# Fitting a minibinder to a bacterial cupin

The target is a cupin type-2 domain-containing protein from Rhodobacterales: MGGAAMIVDPGLAPVENRDGVSTLRLSVAGGLTQFGAYVETLAAGARSSDRHWHSAEDELVLVLSGTPVRVENSEAPPHPGDRLCWPSGQSTGHQLQNRSGAEVVYLTLGTRLPRDIIHHPDHDLITHKDGAARRYTYADGRPRSAGERK

The starting design is a 64-residue minibinder: MDDEFLSAFDAIDENGKFLSRSEIDDLLEDAIRAYASDPKLEKKMRKALLNGDYDKMKDIYKSR

Modelled complex:
């Protein structure tokens, strides 16, 4: 009774967030705050988030079904990969793509830290996380006007 | 007067293609915690996040 694990509703269904990408938000459903945990489904031809990397936070992907293609600073050959780890500071920028005719399903974990710098190399954008605060700059450190506060 | 979370909701509307889903969700979890003293609204925000309904989250947040 007391101290039991929070059981995520087994009927919780993935929700499409962008074309061909559906997300089951496990960490949100379970009340986890120290890392994000998601099961994502990529329809044929779909891609994960655009390439990014984290200065402080670790990421892990466990492939549950199908064969994703790993894309980094340059397009890498397709890898049938079950387990992918990106330690913090690995500056290659990464994305997963489904170039097959079947769904790709994976669990993804990312740590949550009070401070992080998140790099979006394809968009000349850096997010500076400090607690609840977010500040956005170009890669050269100049403030970005996109999302400007008034 | 301006609120960091309102800027993030506006960025999701206009520029969300630049941010990863995990980054957006992390920021929106901070918005949910801002309602910690109002459990009814917090529950509505969390349900909207589980459904990926960012427009509804923005509407709920703006009404606080």
């Amino acid at each position: 009774m007391g101290g039991a694990a929070m059981i995520v509703d087994p009927g919780l269904a993935p929700v499409e967030n962008r074309d061909g990408v559906s997300t089951l938000r496990l960490s949100v459903a379970g009340g986890l705050t120290q890392f994000g945990a998601y099961v994502e489904t990529l329809a044929a031809g779909a891609r994960s988030s655009d390439r990014h990397w984290h200065s402080a936070e670790d990421e892990l992907v466990l492939v549950l079904s199908g064969t994703p293609v790993r894309v980094e600073n340059s397009e890498a050959p397709p890898h049938p990969g079950d387990r992918l780890c990106w330690p913090s500071g690995q500056s290659t920028g990464h994305q997963l793509q489904n170039r097959s005719g079947a769904e790709v399903v994976y669990l993804t974990l990312g740590t949550r830290l009070p401070r992080d710098i998140i790099h979006h190399p394809d968009h000349d954008l850096i997010t500076h996380k400090d607690g609840a605060a977010r500040r956005y700059t170009y890669a050269d450190g100049r403030p970005r006007s996109a999302g400007e506060r008034k | 007067m301006d609120d960091e979370f309102l800027s993030a909701f506006d960025a999701i509307d206009e520029n969300g293609k630049f941010l990863s889903r995990s980054e957006i969700d992390d920021l929106l979890e901070d918005a949910i915690r801002a309602y910690a003293s109002d459990p009814k609204l917090e529950k509505k925000m969390r349900k909207a996040l589980l459904n990926g309904d960012y427009d509804k989250m923005k509407d709920i947040y703006k009404s606080r």

The site spans target strands and loops. It includes a polar cluster (His52, His54, Glu57, Glu59), several basic side chains (Arg25, Arg112, Lys129, Arg134) and a hydrophobic patch (Leu12, Val28, Ala29). All structures and binding outcomes here are computed, not measured. Each round applies script-chosen substitutions to the baseline, the best design so far.

## The binder's loop and second helix

Round 1 makes Asp2Glu, which has no lasting target contact to start with, and Leu19Phe, where leucine grazes target His120, Leu125, Thr127 and Tyr136. The prediction hardly moves, so the baseline stays. Phe19 rests against target His120 and Tyr136, apparently to little effect.

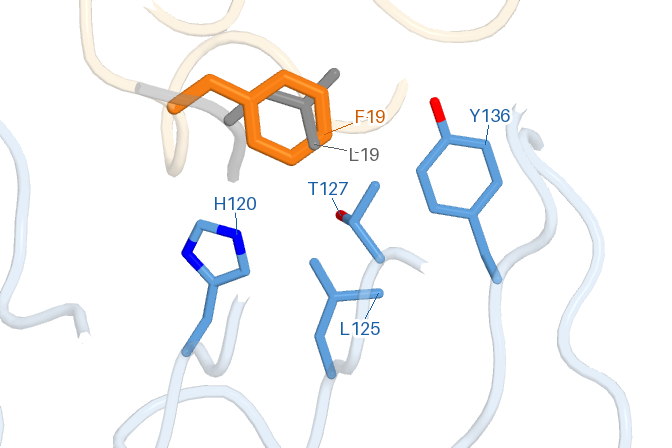
Leu19Phe beside target His120, Leu125, Thr127 and Tyr136, with the old side chain gray, the new one orange and target residues blue. Each close-up shows one of several predicted models, with close polar atoms joined by dashes; the text follows the consensus of the predictions, so the two can differ.

Round 2 combines Glu23Ala, Asp30Trp and Arg46Val. Glu23 hydrogen-bonds to target His120 and Thr127, Asp30 salt-bridges target Arg134, and Arg46 brushes target Val28. The result is a predicted loss. No reliable binding arrangement emerges, so blaming the missing acids is only a guess.

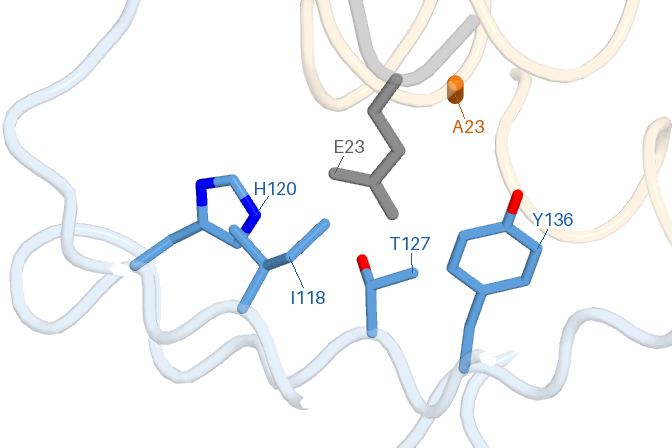
Glu23Ala with target Ile118, His120, Thr127 and Tyr136.

Round 3 tests Glu29Ile alone, replacing a glutamate that only skims target Val28. A large predicted loss follows. The binder cannot be placed with confidence, and that faint contact does not explain why.

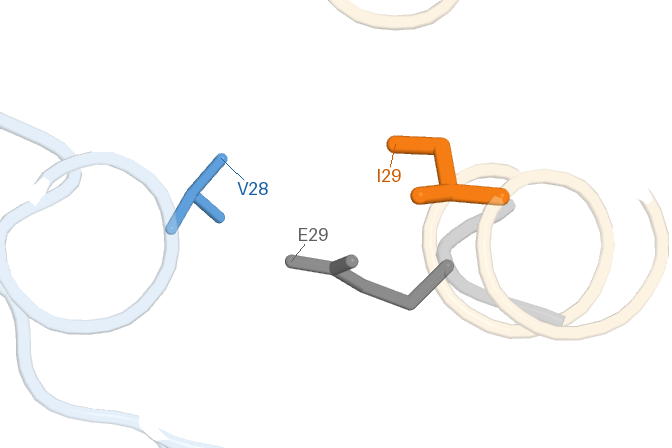
Glu29Ile, overlaid on the earlier pose, near target Val28.

Round 4 brings Asp2Ser, Ser20Thr and Glu23Ala. Ser20 lightly touches target Ser49, His52 and His120, while Glu23 lies against target Ile118 besides making its hydrogen bonds. Together they give a predicted loss. Thr20 contacts target Ser49 and His52, but Ala23 holds on to nothing, which may be the greater cost.

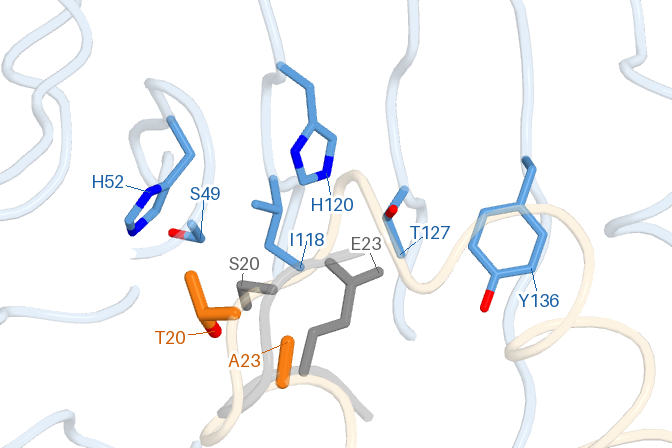
Glu23Ala and Ser20Thr with target Ser49, His52, Ile118 and His120.

Round 5 pairs Leu19Ala with Ser22Arg. Both old residues make only glancing contact, Ser22 with target Tyr38 and Arg112. This is a predicted gain, and both substitutions enter the baseline. The binder shifts, and Arg22 salt-bridges target Glu57 and Glu59, hydrogen-bonds to target His54 and the Thr111 backbone, and lies against target Tyr38 and Gly110. A long, positive side chain plausibly suits this acidic cluster. Ala19 may contribute too, as its backbone bonds to target Arg18.

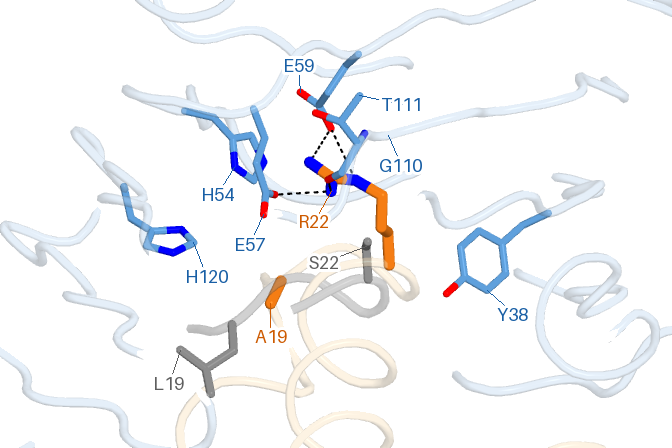
Ser22Arg and Leu19Ala with target Tyr38, His54, Glu57, Glu59 and His120.

In round 6, Asp26Leu replaces an acid that salt-bridges target Arg112, Lys129 and Arg134, though it also sits near target Glu57. The predicted loss is large. Leucine still touches target Arg112 but cannot pair with its charge, and binder Arg22 loses its bonds to target His54 and Glu57. These basic surroundings seem to call for an acid.

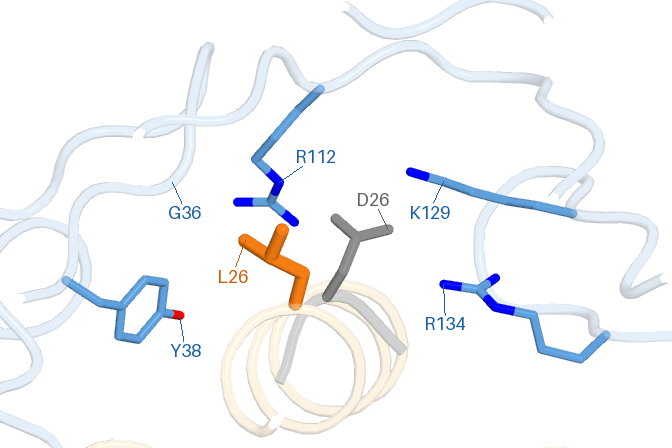
Asp26Leu among target Tyr38, Arg112, Lys129 and Arg134.

Round 7 makes Phe18Tyr, Glu23Asp and Ala31Met. Phe18 lies against target Asp50, His120, His123 and Leu125, Glu23 bonds to target His120, and Ala31 grazes target Ala132. The trio produces a predicted loss. Met31 adds packing, but the shorter Asp23 drops the hydrogen bond and the binder's loop loses backbone bonds to target Arg18. Either could matter.

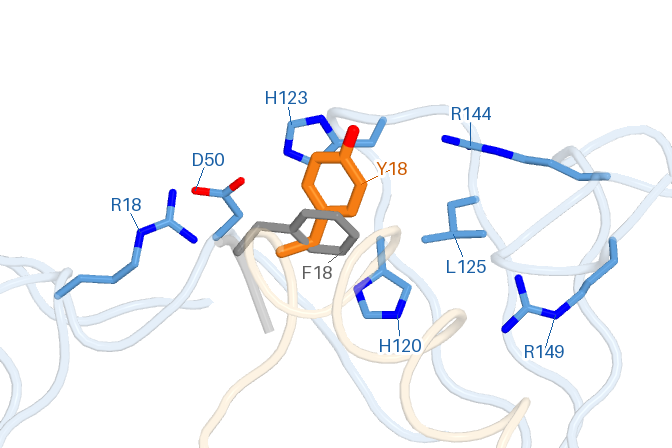
Phe18Tyr with target Arg18, Asp50, His120, His123 and Leu125.

## The central contacts and their flanks

Round 8 tries Ser20Pro and Tyr54Phe, whose old side chains brush target Arg18, Ser48 and Ser49, and target Arg25, respectively. A predicted loss results. Pro20 meets target Ser49 and His52, while binder Leu49 loses its backbone bond to target Arg25. A stiffer loop or the missing hydroxyl could be responsible.

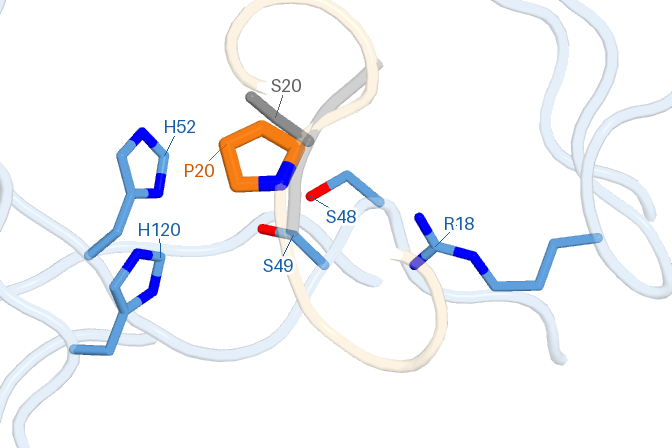
Ser20Pro near target Arg18, Ser48, Ser49 and His52.

Round 9 combines Glu23Gln, Asp26Glu and Leu50Ile. The old acids engage target His120 and the basic cluster, while Leu50 covers the hydrophobic patch. Predicted binding is about level, and the baseline stands. Gln23 bonds to target His52, Glu26 keeps bridges to target Arg112 and Lys129, and Ile50 covers the same patch. Similar chemistry seems to serve similarly.

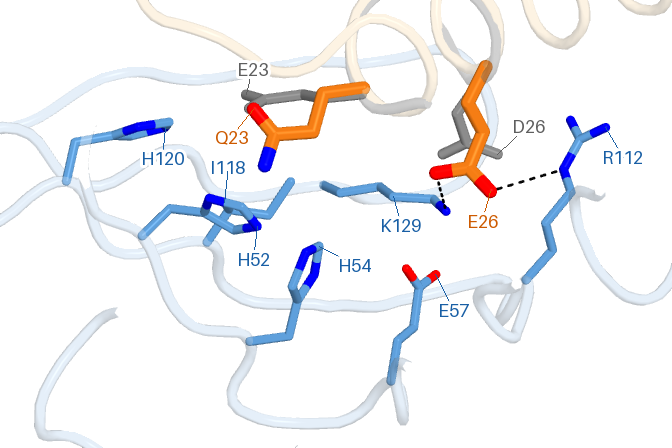
Asp26Glu and Glu23Gln with target His52, Arg112, Ile118 and Lys129.

Round 10 introduces Ala19Ile and Glu23Val, at residues that hydrogen-bond to target Arg18 and His120, respectively. It ends in a predicted loss. The binder shifts, taking Ile19 to target His123, Leu125 and Arg149 and Val23 to target Tyr136. These contacts may not repay the original bonds and the packing that binder Phe18 gives up.

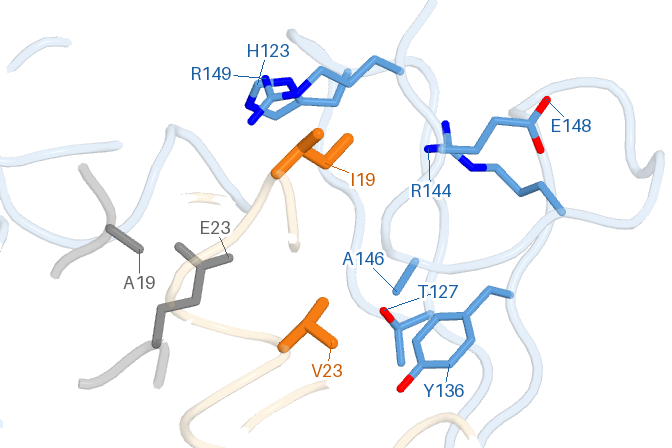
Ala19Ile and Glu23Val near target His123, Tyr136 and Arg149, with the old binder overlaid on the new pose.

Round 11 makes Leu27Trp and Leu50Phe, where the leucines rest on target Arg134 and the hydrophobic patch. The pair brings a large predicted loss. Trp27 keeps its partner and Phe50 reaches target Leu24 and Arg25, but binder Phe18 parts from target Asp50 and His120. Bulk at either position may disturb the fit.

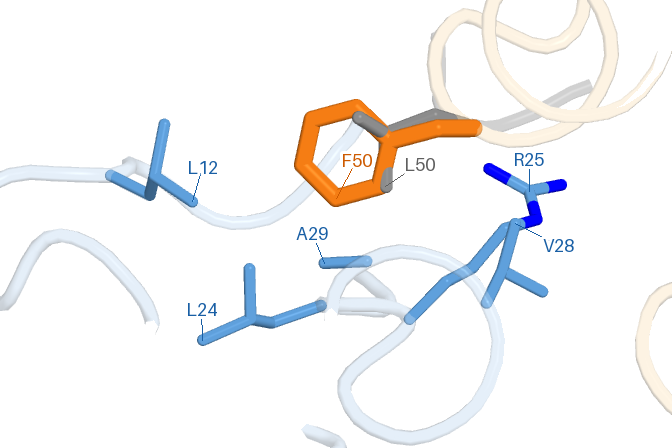
Leu50Phe with target Leu12, Leu24, Arg25, Val28 and Ala29.

In round 12, Arg22Phe alone replaces the side chain bridging target Glu57 and Glu59. There is a large predicted loss. The ring still contacts target Tyr38 and Gly110 but supplies neither charge nor hydrogen bonds, suggesting that filling this space is not enough.

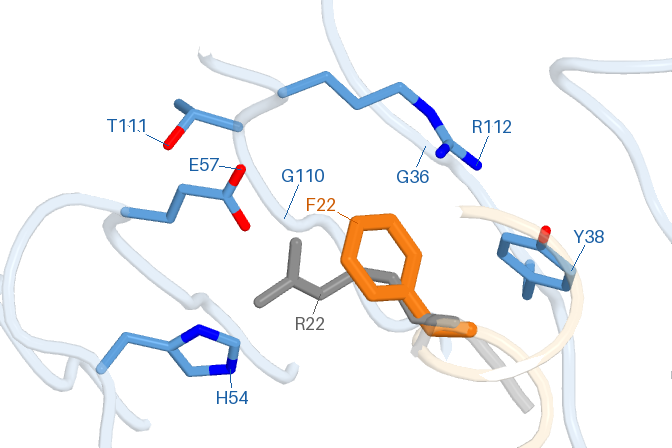
Arg22Phe with target Tyr38, His54, Glu57, Gly110 and Arg112.

Round 13 groups Ser20Tyr, Glu29Asn and Leu49Glu. Ser20 makes only light contact, Glu29 now salt-bridges target Arg112, and Leu49 leans on target Val28. The variant shows a large predicted loss and has no dependable pose. Removing the bridge or putting charge on a hydrophobic patch might hurt, but the effects cannot be separated.

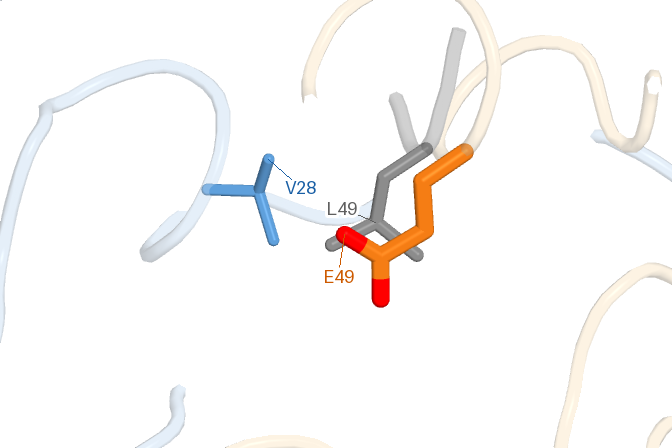
Leu49Glu, overlaid on the earlier pose, beside target Val28.

Round 14 joins Glu14Ile to Phe18Tyr and Asp26Leu. Glu14 salt-bridges target Arg149, Phe18 sits by target Asp50 and His123, and Asp26 faces the basic cluster. The outcome is a large predicted loss. Both acids' bridges vanish, and binder Arg22 loses bonds as in round 6, so Asp26Leu alone could account for it.

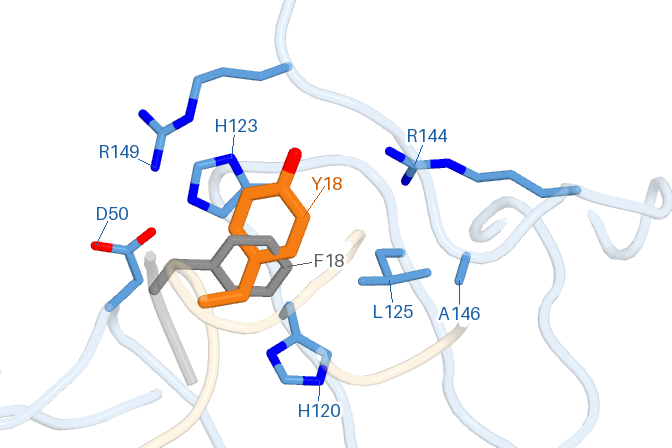
Phe18Tyr with target Asp50, His123, Leu125 and Arg149.

Round 15 makes Glu14Tyr, Asp25Asn and Tyr54Gln. Glu14 pairs with target Arg149, and Asp25 with target Arg25, which Tyr54 also skims. The predicted loss is large. With the binder's placement uncertain, contacts cannot reveal the cause.

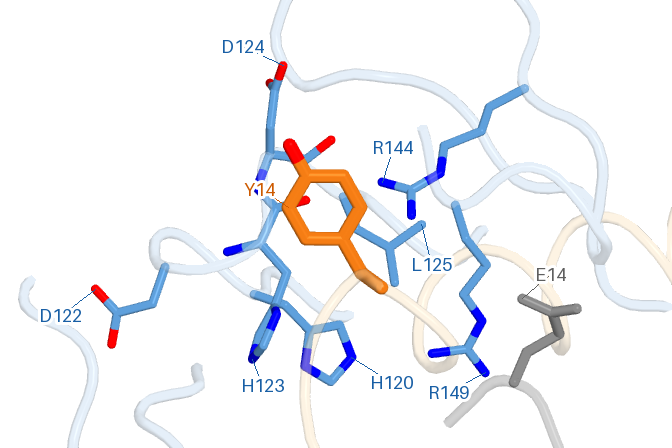
Glu14Tyr, overlaid on the earlier pose, near target His123, Arg144 and Arg149.

## Around target Val28 and Arg25

Round 16 tests Leu50Ala, where leucine contacts target Leu12, Val28 and Ala29. It yields a predicted gain and joins the baseline. Ala50 gives up target Leu12 but keeps the rest, and binder Arg21 gains contact with target Arg25. A smaller side chain may let the helix settle more comfortably.

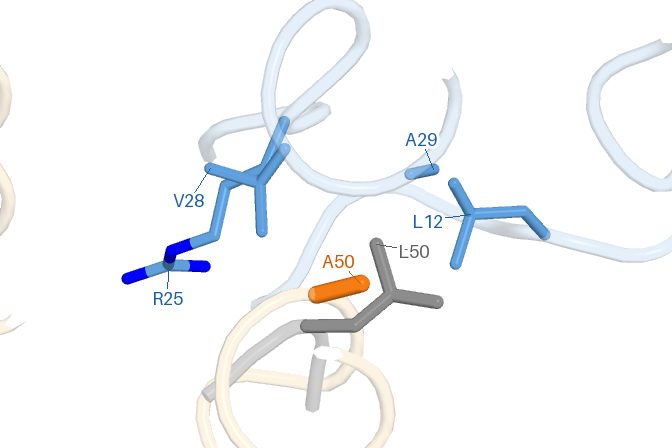
Leu50Ala with target Leu12, Arg25, Val28 and Ala29.

Round 17 combines Phe18Tyr, Leu27Ala and Arg46Ile. Phe18 contacts target Asp50, His120, His123 and Leu125, Leu27 rests on target Arg134, and Arg46 bonds to the backbone of target Val28. A predicted gain carries all three into the baseline. Tyr18 retains target Asp50 and His123, Ala27 keeps its partner, and Ile46 merely brushes target Val28. Binder Ala19 regains a backbone bond to target Arg18, while binder Asp26 loses its bridges to target Lys129 and Arg134. These mixed changes offer no clear explanation.

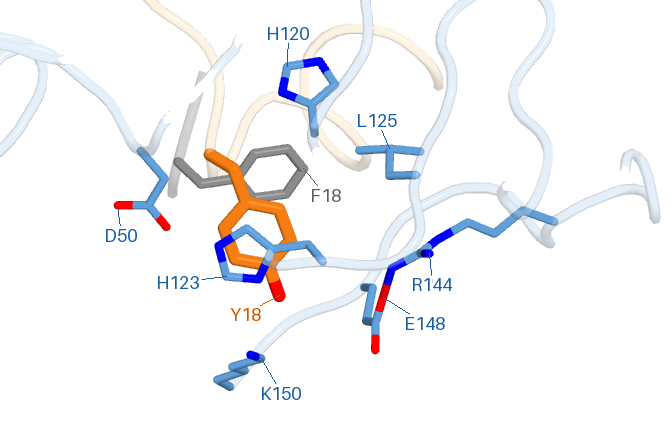
Phe18Tyr with target Asp50, His120, His123 and Leu125.

Round 18 isolates Asp25Asn, where aspartate salt-bridges target Arg25 and touches target Tyr38. The prediction is essentially unchanged, so the baseline keeps Asp25. Asparagine preserves the packing and hydrogen-bonds to the same arginine, suggesting that charge is dispensable here.

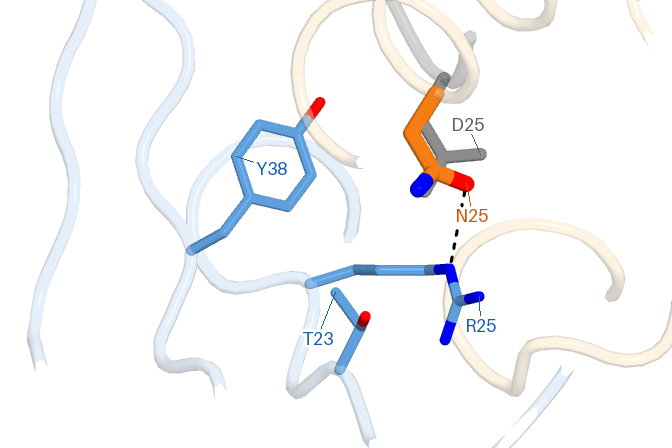
Asp25Asn with target Thr23, Arg25 and Tyr38.

## What this target wants

The best design comes from round 17 and carries Phe18Tyr, Leu19Ala, Ser22Arg, Leu27Ala, Arg46Ile and Leu50Ala, for a large predicted gain over the start: MDDEFLSAFDAIDENGKYASRREIDDALEDAIRAYASDPKLEKKMIKALANGDYDKMKDIYKSR

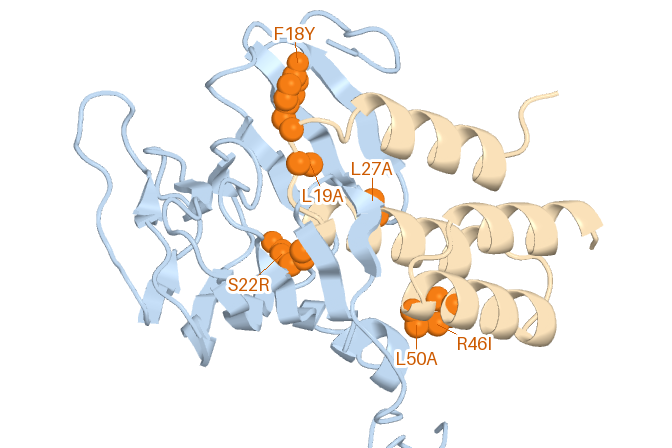
The final complex, with the target pale blue, the binder pale orange and side chains that differ from the start as orange spheres.

The predictions favor complementary charges along the binder's second helix: arginine at 22 for target Glu57 and Glu59, an acid at 26 for target Arg112, and glutamate retained at 29. Each hydrophobic replacement tried at these positions gives a large predicted loss on its own. Position 25 accepts aspartate or asparagine. Position 23 appears to prefer a long polar side chain, glutamate or glutamine, although it is only ever changed alongside others.

On the flanks, the favored design has its loop backbone bonded to target Arg18 and Asp50, Leu49 against target Val28, and a small alanine at 50 against target Val28 and Ala29. Combined substitutions argue more tentatively against aromatic bulk at binder positions 27 and 50, charge at 49, and replacing Ser20. Above all, the predictions discourage trading the central charge pairs for hydrophobic packing.